Substitutions in a minibinder against RNA polymerase RpoN

The target is RNA polymerase RpoN, with this sequence: MDESQEAALVCRCQAGDTEAFRELIGTYKNTLFGVALLMTRDRSSAEDAVQEGLIKIWQHLPSLQKPESIKAWLVRIVVNEVKQQFRMKRLVAVPLDMADDIASEADSPEDDAIQAENRRNMRQALNTLPPEQRDAIILRFYSDLTVPEIATVMNQPQGTIKSRLNRGLARLNNGLKNQDLVQWWK

The starting binder is: QVDQGEEFTDEEFEIAEKYMLEQGKKLRQIVKDNPDLSDEKFLETAEDILVKALQVLLKEVAERAQ

Predicted starting complex, target first:
Amino acid sequence: MDESQEAALVCRCQAGDTEAFRELIGTYKNTLFGVALLMTRDRSSAEDAVQEGLIKIWQHLPSLQKPESIKAWLVRIVVNEVKQQFRMKRLVAVPLDMADDIASEADSPEDDAIQAENRRNMRQALNTLPPEQRDAIILRFYSDLTVPEIATVMNQPQGTIKSRLNRGLARLNNGLKNQDLVQWWK
Amino acid sequence: QVDQGEEFTDEEFEIAEKYMLEQGKKLRQIVKDNPDLSDEKFLETAEDILVKALQVLLKEVAERAQ
């Protein structure tokens, strides 16, 4: 779908065309759910964020002034829903969603065991990043937003987003580098 | 707090970003091609692809240091 066809689809949605809305959401559903799942790492939380996000998207799409900004706009709404969920969890202070360590102990064929260890170490590195750096990486990496678009989604200056990406990637890189050294002299 | 020793130079960052974006494209394609992909497998694939992107970056930075 090129930019002209997408803008026309957005304009139909703004006019109340529910078939156009279904098509628009169908185009972006994997991006929206993937971002939510990567940020929450919990299916129930990701589903709730997307469901609430879709309601707000339908309600507020008529007010979107620049249809060419649709991807960043959609992602922003879902990201805001995810962030609202994190604020609610902190207010309730109930951390009993399950810690899932089972995958880190799975036995694998010889090459798969090395890959599983690398995956576990990457997961730990991602979990130790400041959330702002991790979220910026998710948005750049998976949703394919430009730095200006991520700045809009996260409500931060572009220089801040660029710094978060740089430091986050460098920190993940250093974590992987240390892991390789450990493997070499075990 | 900012660790000065944990930042890429502008050139290194451009390389890192390029490889990360290439791997992100592959992940989005995997999701598109596999509509029944489980949440667990999606998260594992995202982690695997990120590892690959950074391993390629490590090799390129090491080669430039030669």
């Amino acid at each position: 779908m090129d930019e002209s066809q997408e803008a026309a689809l957005v304009c139909r949605c703004q006019a109340g065309d529910t078939e156009a809305f279904r098509e628009l959401i169908g185009t972006y559903k994997n991006t929206l759910f993937g971002v939510a799942l990567l940020m929450t790492r919990d299916r129930s939380s990701a589903e709730d964020a997307v469901q609430e996000g879709l309601i707000k998207i339908w309600q507020h799409l008529p007010s979107l002034q620049k249809p060419e900004s649709i991807k960043a706009w959609l992602v922003r709404i879902v990201v805001n829903e995810v962030k609202q969920q994190f604020r609610m969890k902190r207010l309730v202070a109930v951390p009993l969603d399950m810690a899932d360590d089972i995958a880190s102990e799975a036995d694998s064929p010889e090459d798969d065991a090395i890959q599983a260890e690398n995956r576990r170490n990457m997961r730990q590195a991602l979990n130790t990043l400041p959330p702002e750096q991790r979220d910026a990486i998710i948005l750049r990496f998976y949703s394919d937003l430009t730095v200006p678009e991520i700045a809009t989604v996260m409500n931060q200056p572009q220089g801040t987003i660029k710094s978060r990406l740089n430091r986050g990637l460098a920190r993940l890189n250093n974590g992987l580098k240390n892991q390789d050294l450990v493997q070499w002299w075990k | 707090q900012v660790d000065q020793g944990e930042e890429f130079t502008d050139e290194e960052f451009e390389i890192a970003e390029k490889y990360m974006l290439e791997q992100g494209k592959k992940l989005r394609q995997i999701v598109k091609d596999n509509p029944d992909l489980s949440d667990e497998k999606f998260l594992e694939t995202a982690e695997d692809i990120l590892v690959k992107a950074l391993q390629v970056l490590l090799k390129e930075v090491a080669e430039r240091a030669q």

All structures and binding effects described here are computed, and none is measured.

Step 1. Problem: What does E47W, in the binder's second helix, do to the starting design? Solution: Computed binding goes down sharply. Glu47 forms salt bridges with target Arg41 and Arg123 and rests against Arg119. Tryptophan reaches target Leu38, Arg123 and Leu126 but cannot pair with a positive charge in the same way, and binder Arg28 also loses a hydrogen bond. This arginine-rich patch appears to favor an acid. The starting design remains the baseline.

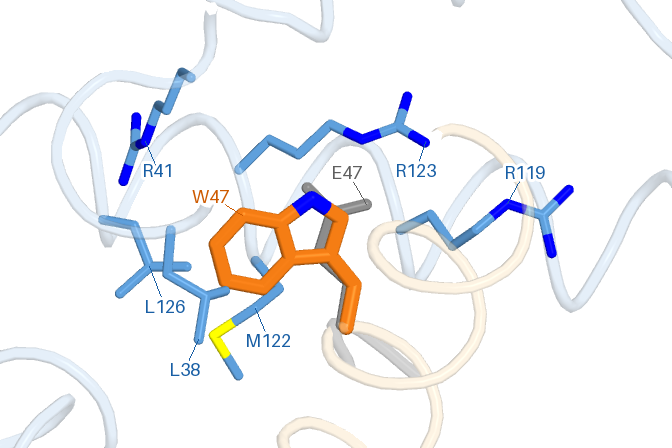
E47W is shown near target Arg41, Arg119 and Arg123, with the old side chain gray, the new one orange and target residues blue. Each close-up shows one of several predicted models, with close polar atoms joined by dashes; a bond that most other predictions lack is treated as absent in the text.

Step 2. Problem: How does L50Q, a turn further along that helix, compare with the baseline? Solution: Predicted affinity decreases. Leu50 sits against target Met122 and Leu126, whereas glutamine touches Met122 and Phe141. These neighbors are nonpolar, so the amide probably gives up water without finding hydrogen-bond partners in return.

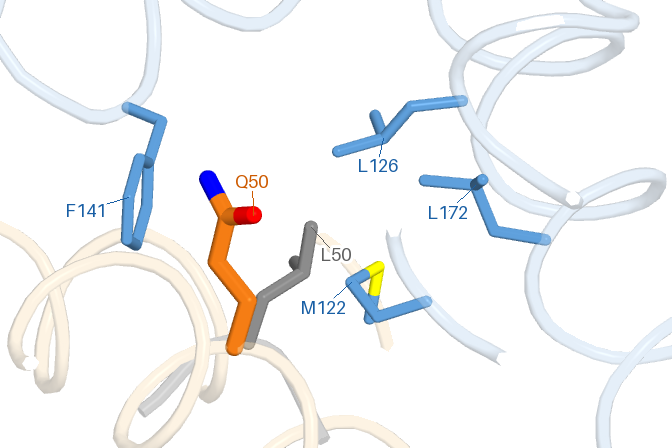
L50Q is shown with target Met122, Leu126, Phe141 and Leu172.

Step 3. Problem: What follows when F42Y adds a hydroxyl to a ring in the second helix? Solution: The modelled interface deteriorates badly. Phe42 nestles among target Gly34, Leu37, Leu38 and Tyr142, while tyrosine only grazes Asn30, Thr31 and Tyr142. In the altered pose, binder Glu40 gains a salt bridge to target Arg43, but binder Arg28 loses its hydrogen bonds to the target backbone. The pocket seems too tight or too nonpolar for a hydroxyl.

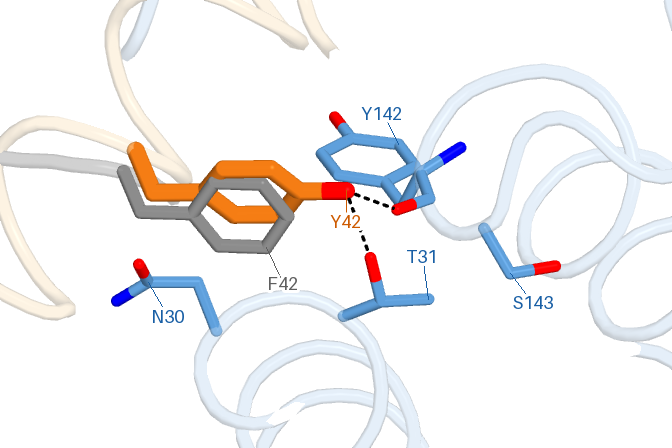
F42Y is shown near target Asn30, Thr31 and Tyr142, with the old binder laid onto the new pose.

Step 4. Problem: What is the effect of L43Y at the next position? Solution: It is predicted to be severely damaging. Leu43 lies against target Leu37 and Leu38, a natural hydrophobic match. The variant cannot be placed reliably on the target, so its contacts offer no explanation.

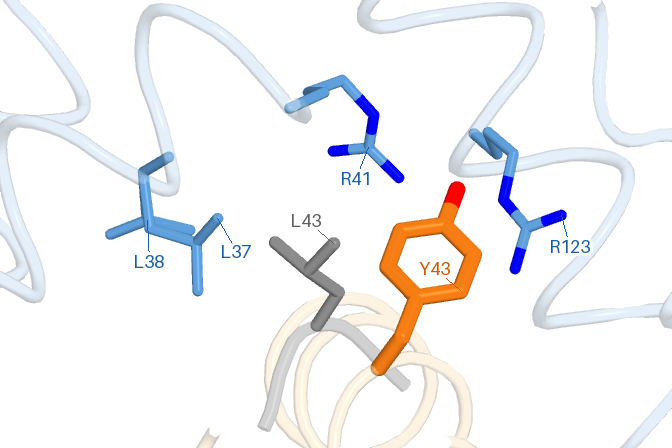
L43Y is shown near target Leu37, Leu38 and Arg41, with the variant laid onto the earlier design's pose.

Step 5. Problem: How does the design respond to L58H, late in the second helix? Solution: Computed binding goes up. Leu58 touches target Asn173 and Lys177, whereas histidine touches Lys177 and Trp185. A polar aromatic ring plausibly suits this mixture of polar and aromatic neighbors better than leucine does. L58H joins the baseline.

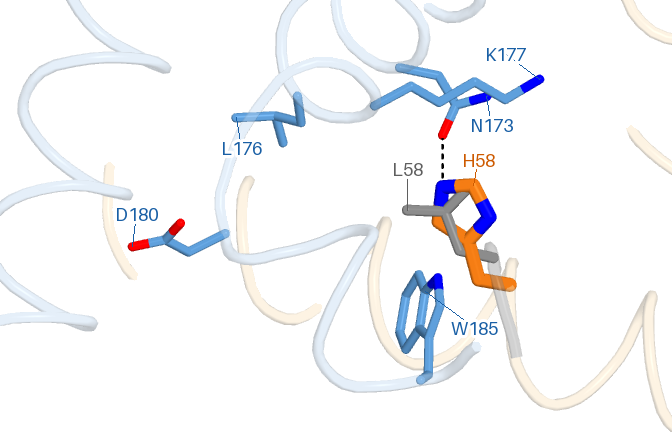
L58H is shown with target Asn173, Lys177 and Trp185.

Step 6. Problem: What happens when L27V shortens a side chain in the first helix? Solution: Predicted affinity decreases steeply. Leu27 spans target Phe141 and Tyr142, but valine reaches only Tyr142. Binder Ile49 and Leu50 also lose touch with target Phe141, and the salt bridge from binder Arg28 to target Asp144 breaks. Leucine's reach may hold this whole cluster together, and the baseline keeps it.

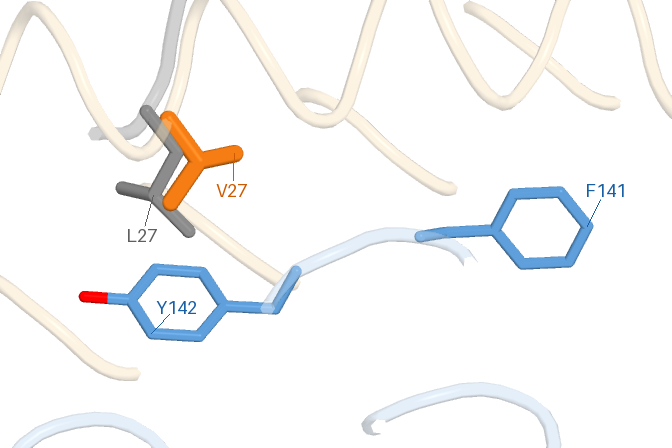
L27V is shown beside target Phe141 and Tyr142.

Step 7. Problem: How does L50M fare in the second helix? Solution: Computed binding is essentially unchanged. In the current baseline, Leu50 meets target Met122, Leu126 and Phe141, and methionine retains Met122 and Leu126. Together with the glutamine result, this suggests that nonpolar character matters more here than exact shape. Leucine stays.

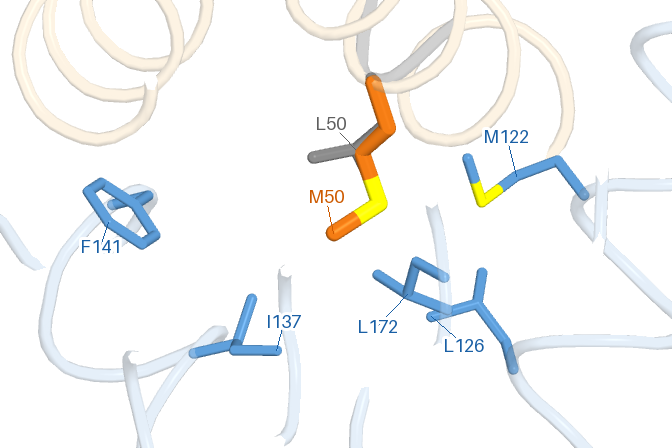
L50M is shown among target Met122, Leu126, Ile137 and Phe141.

Step 8. Problem: What comes of D48Y, which exchanges an acid for a ring in the second helix? Solution: The substitution is predicted to weaken binding. Asp48 makes a hydrogen bond to target Gln115 and a salt bridge to Arg119. Tyrosine trades these for contact with target Trp185, while binder Val51 picks up target Trp184. The added packing apparently fails to repay the lost polar interactions.

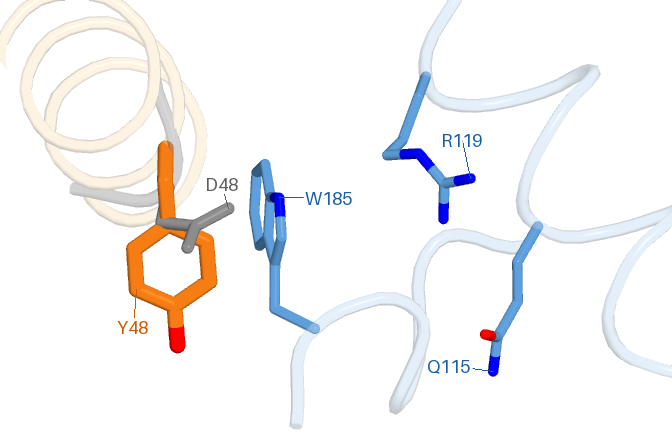
D48Y is shown with target Gln115, Arg119 and Trp185.

Step 9. Problem: Where does E44P, also in the second helix, leave the design? Solution: Computed binding goes down a long way. Glu44 leans on target Arg119, which proline merely brushes. Other contacts shift, with binder Asp39 leaving target Leu37 and binder Leu43 leaving target Arg41. Proline lacks the backbone amide hydrogen that a helix uses for hydrogen bonding, so local distortion is a likely cause.

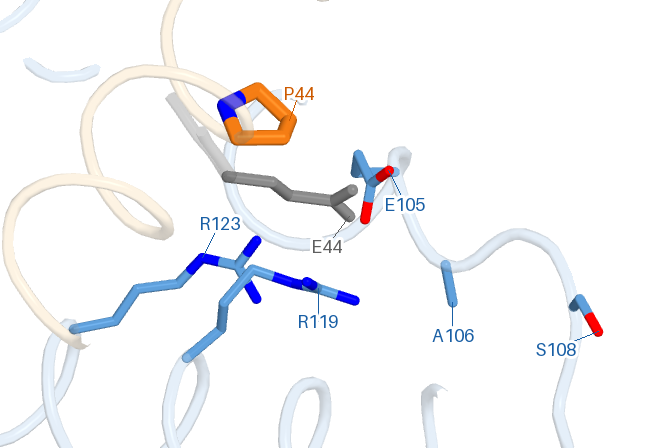
E44P is shown near target Ser108, Arg119 and Arg123.

Step 10. Problem: What does H58I do late in the second helix? Solution: The modelled interface deteriorates. Histidine's contacts with target Lys177 and Trp185 give way to glancing ones with Asn173 and Trp184. Both leucine and isoleucine trail histidine, which suggests that its flat ring or its polarity is useful here. His58 is retained.

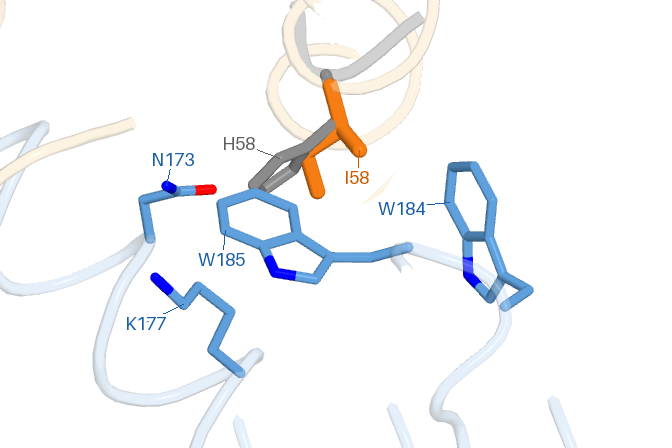
H58I is shown with target Asn173, Lys177, Trp184 and Trp185.

Step 11. Problem: How does L21W, a larger side chain in the first helix, affect the interface? Solution: It is predicted to be tolerated, with no clear gain. Either residue lies against target Arg140. Elsewhere, binder Leu54 gains contact with target Met122 while binder Phe13 loses target Leu169, among other shifts. The ring finds no new partner, which may explain the even result, and Leu21 stays.

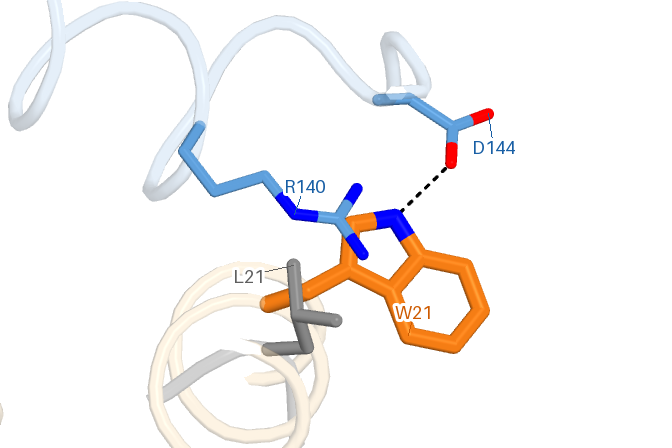
L21W is shown beside target Arg140 and Asp144.

Step 12. Problem: What is the outcome of L43F in the second helix? Solution: Predicted affinity holds roughly steady. Phenylalanine touches target Leu37, Leu38 and Arg41, just as leucine now does. Since a ring can fit, the damage from L43Y probably traces to its hydroxyl. The baseline keeps Leu43.

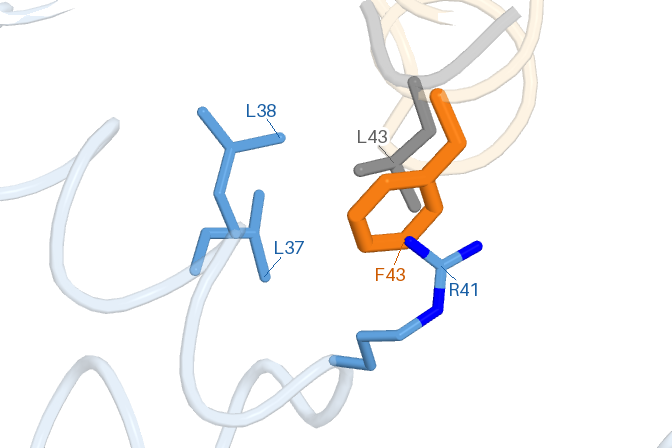
L43F is shown with target Leu37, Leu38 and Arg41.

Step 13. Problem: What happens when V56L lengthens a side chain in the second helix? Solution: The substitution is predicted to strengthen binding. Neither valine nor leucine makes lasting contact with the target, so direct contacts do not explain this. Leucine generally favors helices more than valine does and might stabilize the binder's own fold. V56L is carried forward alongside L58H.

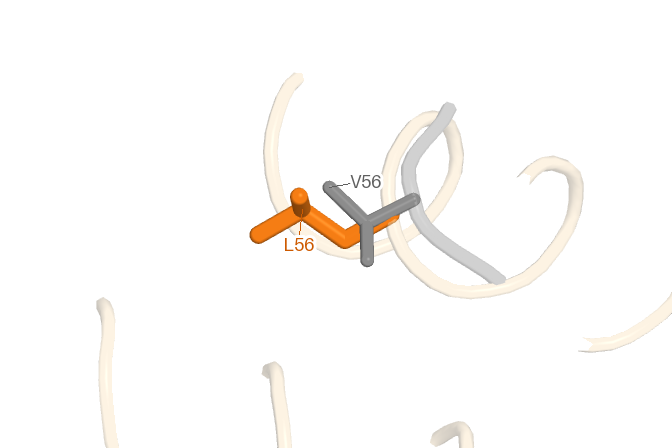
V56L is shown with no target residue close enough to be drawn.

Step 14. Problem: How does E44Q compare with this new baseline? Solution: Computed binding stays about level. Glutamine rests against target Arg119 as glutamate does, and binder Gln55 gains contact with target Trp185. The negative charge at this second-helix position appears dispensable despite the nearby arginine. The substitution is not carried forward.

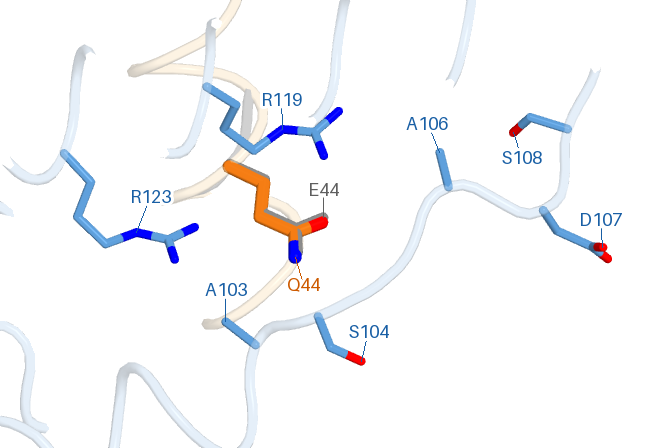
E44Q is shown near target Asp107, Arg119 and Arg123.

Step 15. Problem: What does E44H do at the same position? Solution: The modelled interface neither improves nor deteriorates appreciably. Histidine preserves the contact with target Arg119 and adds a hydrogen bond to Arg123, while a backbone hydrogen bond between binder Gly5 and target Asn174 disappears. These changes may offset each other, and Glu44 stays.

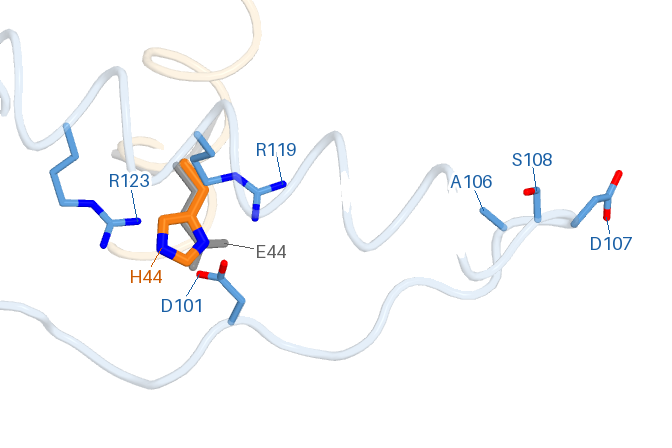
E44H is shown near target Ser108, Arg119 and Arg123.

Step 16. Problem: What follows from E7P in the binder's opening loop? Solution: Predicted affinity is about the same. Glu7 lies against target Arg167 and forms a salt bridge with it, whereas proline only skims Asn166 and Ala170. Binder Gly5 again loses its bond to target Asn174. These loop contacts may be worth little, and a loop often accommodates proline more easily than a helix. The baseline is unchanged.

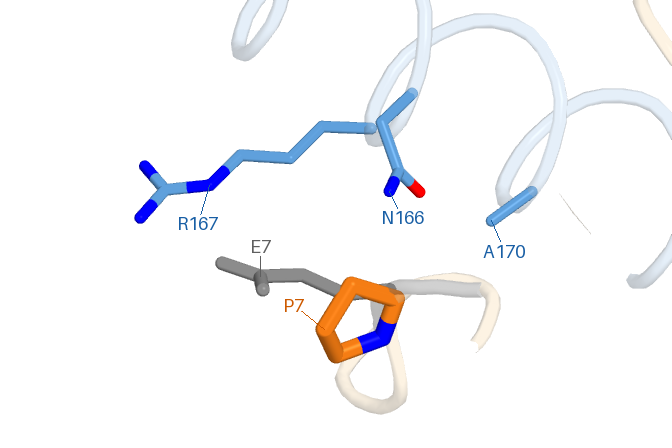
E7P is shown with target Asn166, Arg167 and Ala170.

Step 17. Problem: How does the design respond to V31Y, late in the first helix? Solution: Computed binding hardly moves. Valine and tyrosine both touch target Asn30, so there seems to be room for the ring but little for it to gain. Val31 remains.

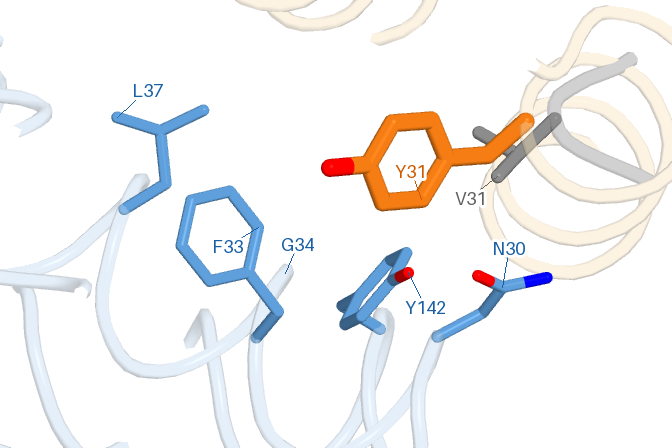
V31Y is shown near target Asn30, Phe33 and Tyr142.

Step 18. Problem: What is the effect of E44V in the second helix? Solution: It is predicted to be tolerated, without benefit. Valine maintains glutamate's contact with target Arg119. With glutamine, histidine and valine all accepted, proline's penalty most likely arises from the backbone. Glu44 is kept.

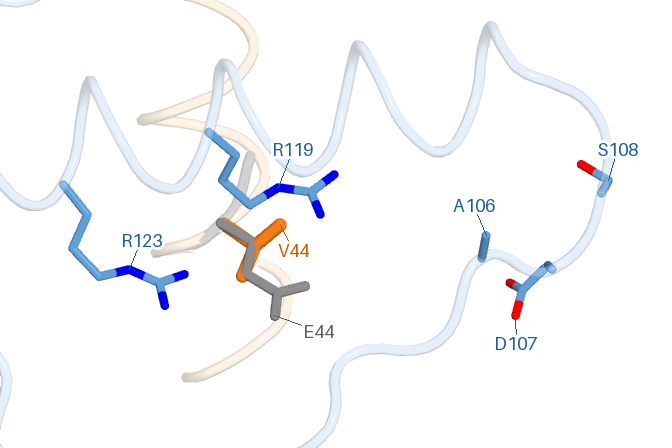
E44V is shown near target Ala106, Arg119 and Arg123.

The best design overall is V56L/L58H, which has a confidently modelled interface and much stronger predicted binding than the start. Its sequence is: QVDQGEEFTDEEFEIAEKYMLEQGKKLRQIVKDNPDLSDEKFLETAEDILVKALQLLHKEVAERAQ

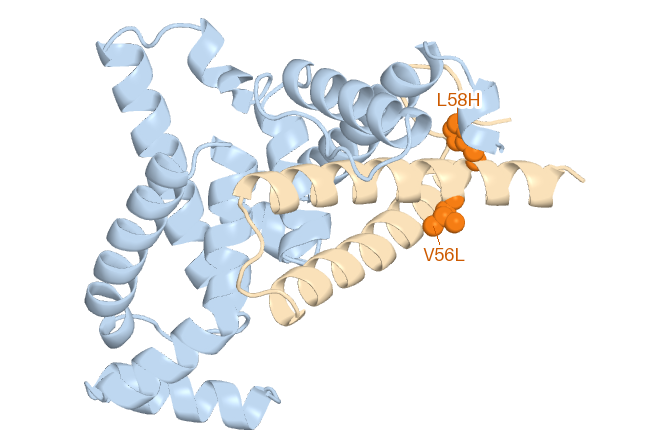
The final complex is shown with the target pale blue, the binder pale orange and the substituted Leu56 and His58 side chains as orange spheres.

The predictions favor a binder with a closely fitted hydrophobic center. Binder Phe42 belongs in the pocket formed by target Gly34, Leu37, Leu38 and Tyr142, with the full length of binder Leu27 beside that same tyrosine. Binder position 43 takes leucine or phenylalanine, and position 50 takes leucine or methionine. Next to this center, the predictions favor acids at binder positions 47 and 48, facing target Arg41, Arg119 and Arg123.

Further along the second helix, they favor leucine at position 56, which has no steady target contact, and histidine at 58, which in the final model hydrogen-bonds to target Asn173 and lies against Trp184 and Trp185. Binder positions 7, 21, 31 and 44 allow some variety. The changes predicted to be damaging, and so best avoided, are tyrosine at 42 or 43, valine at 27, glutamine at 50, aromatic replacements for the acids at 47 and 48, aliphatic side chains in place of His58, and proline within the helix at 44.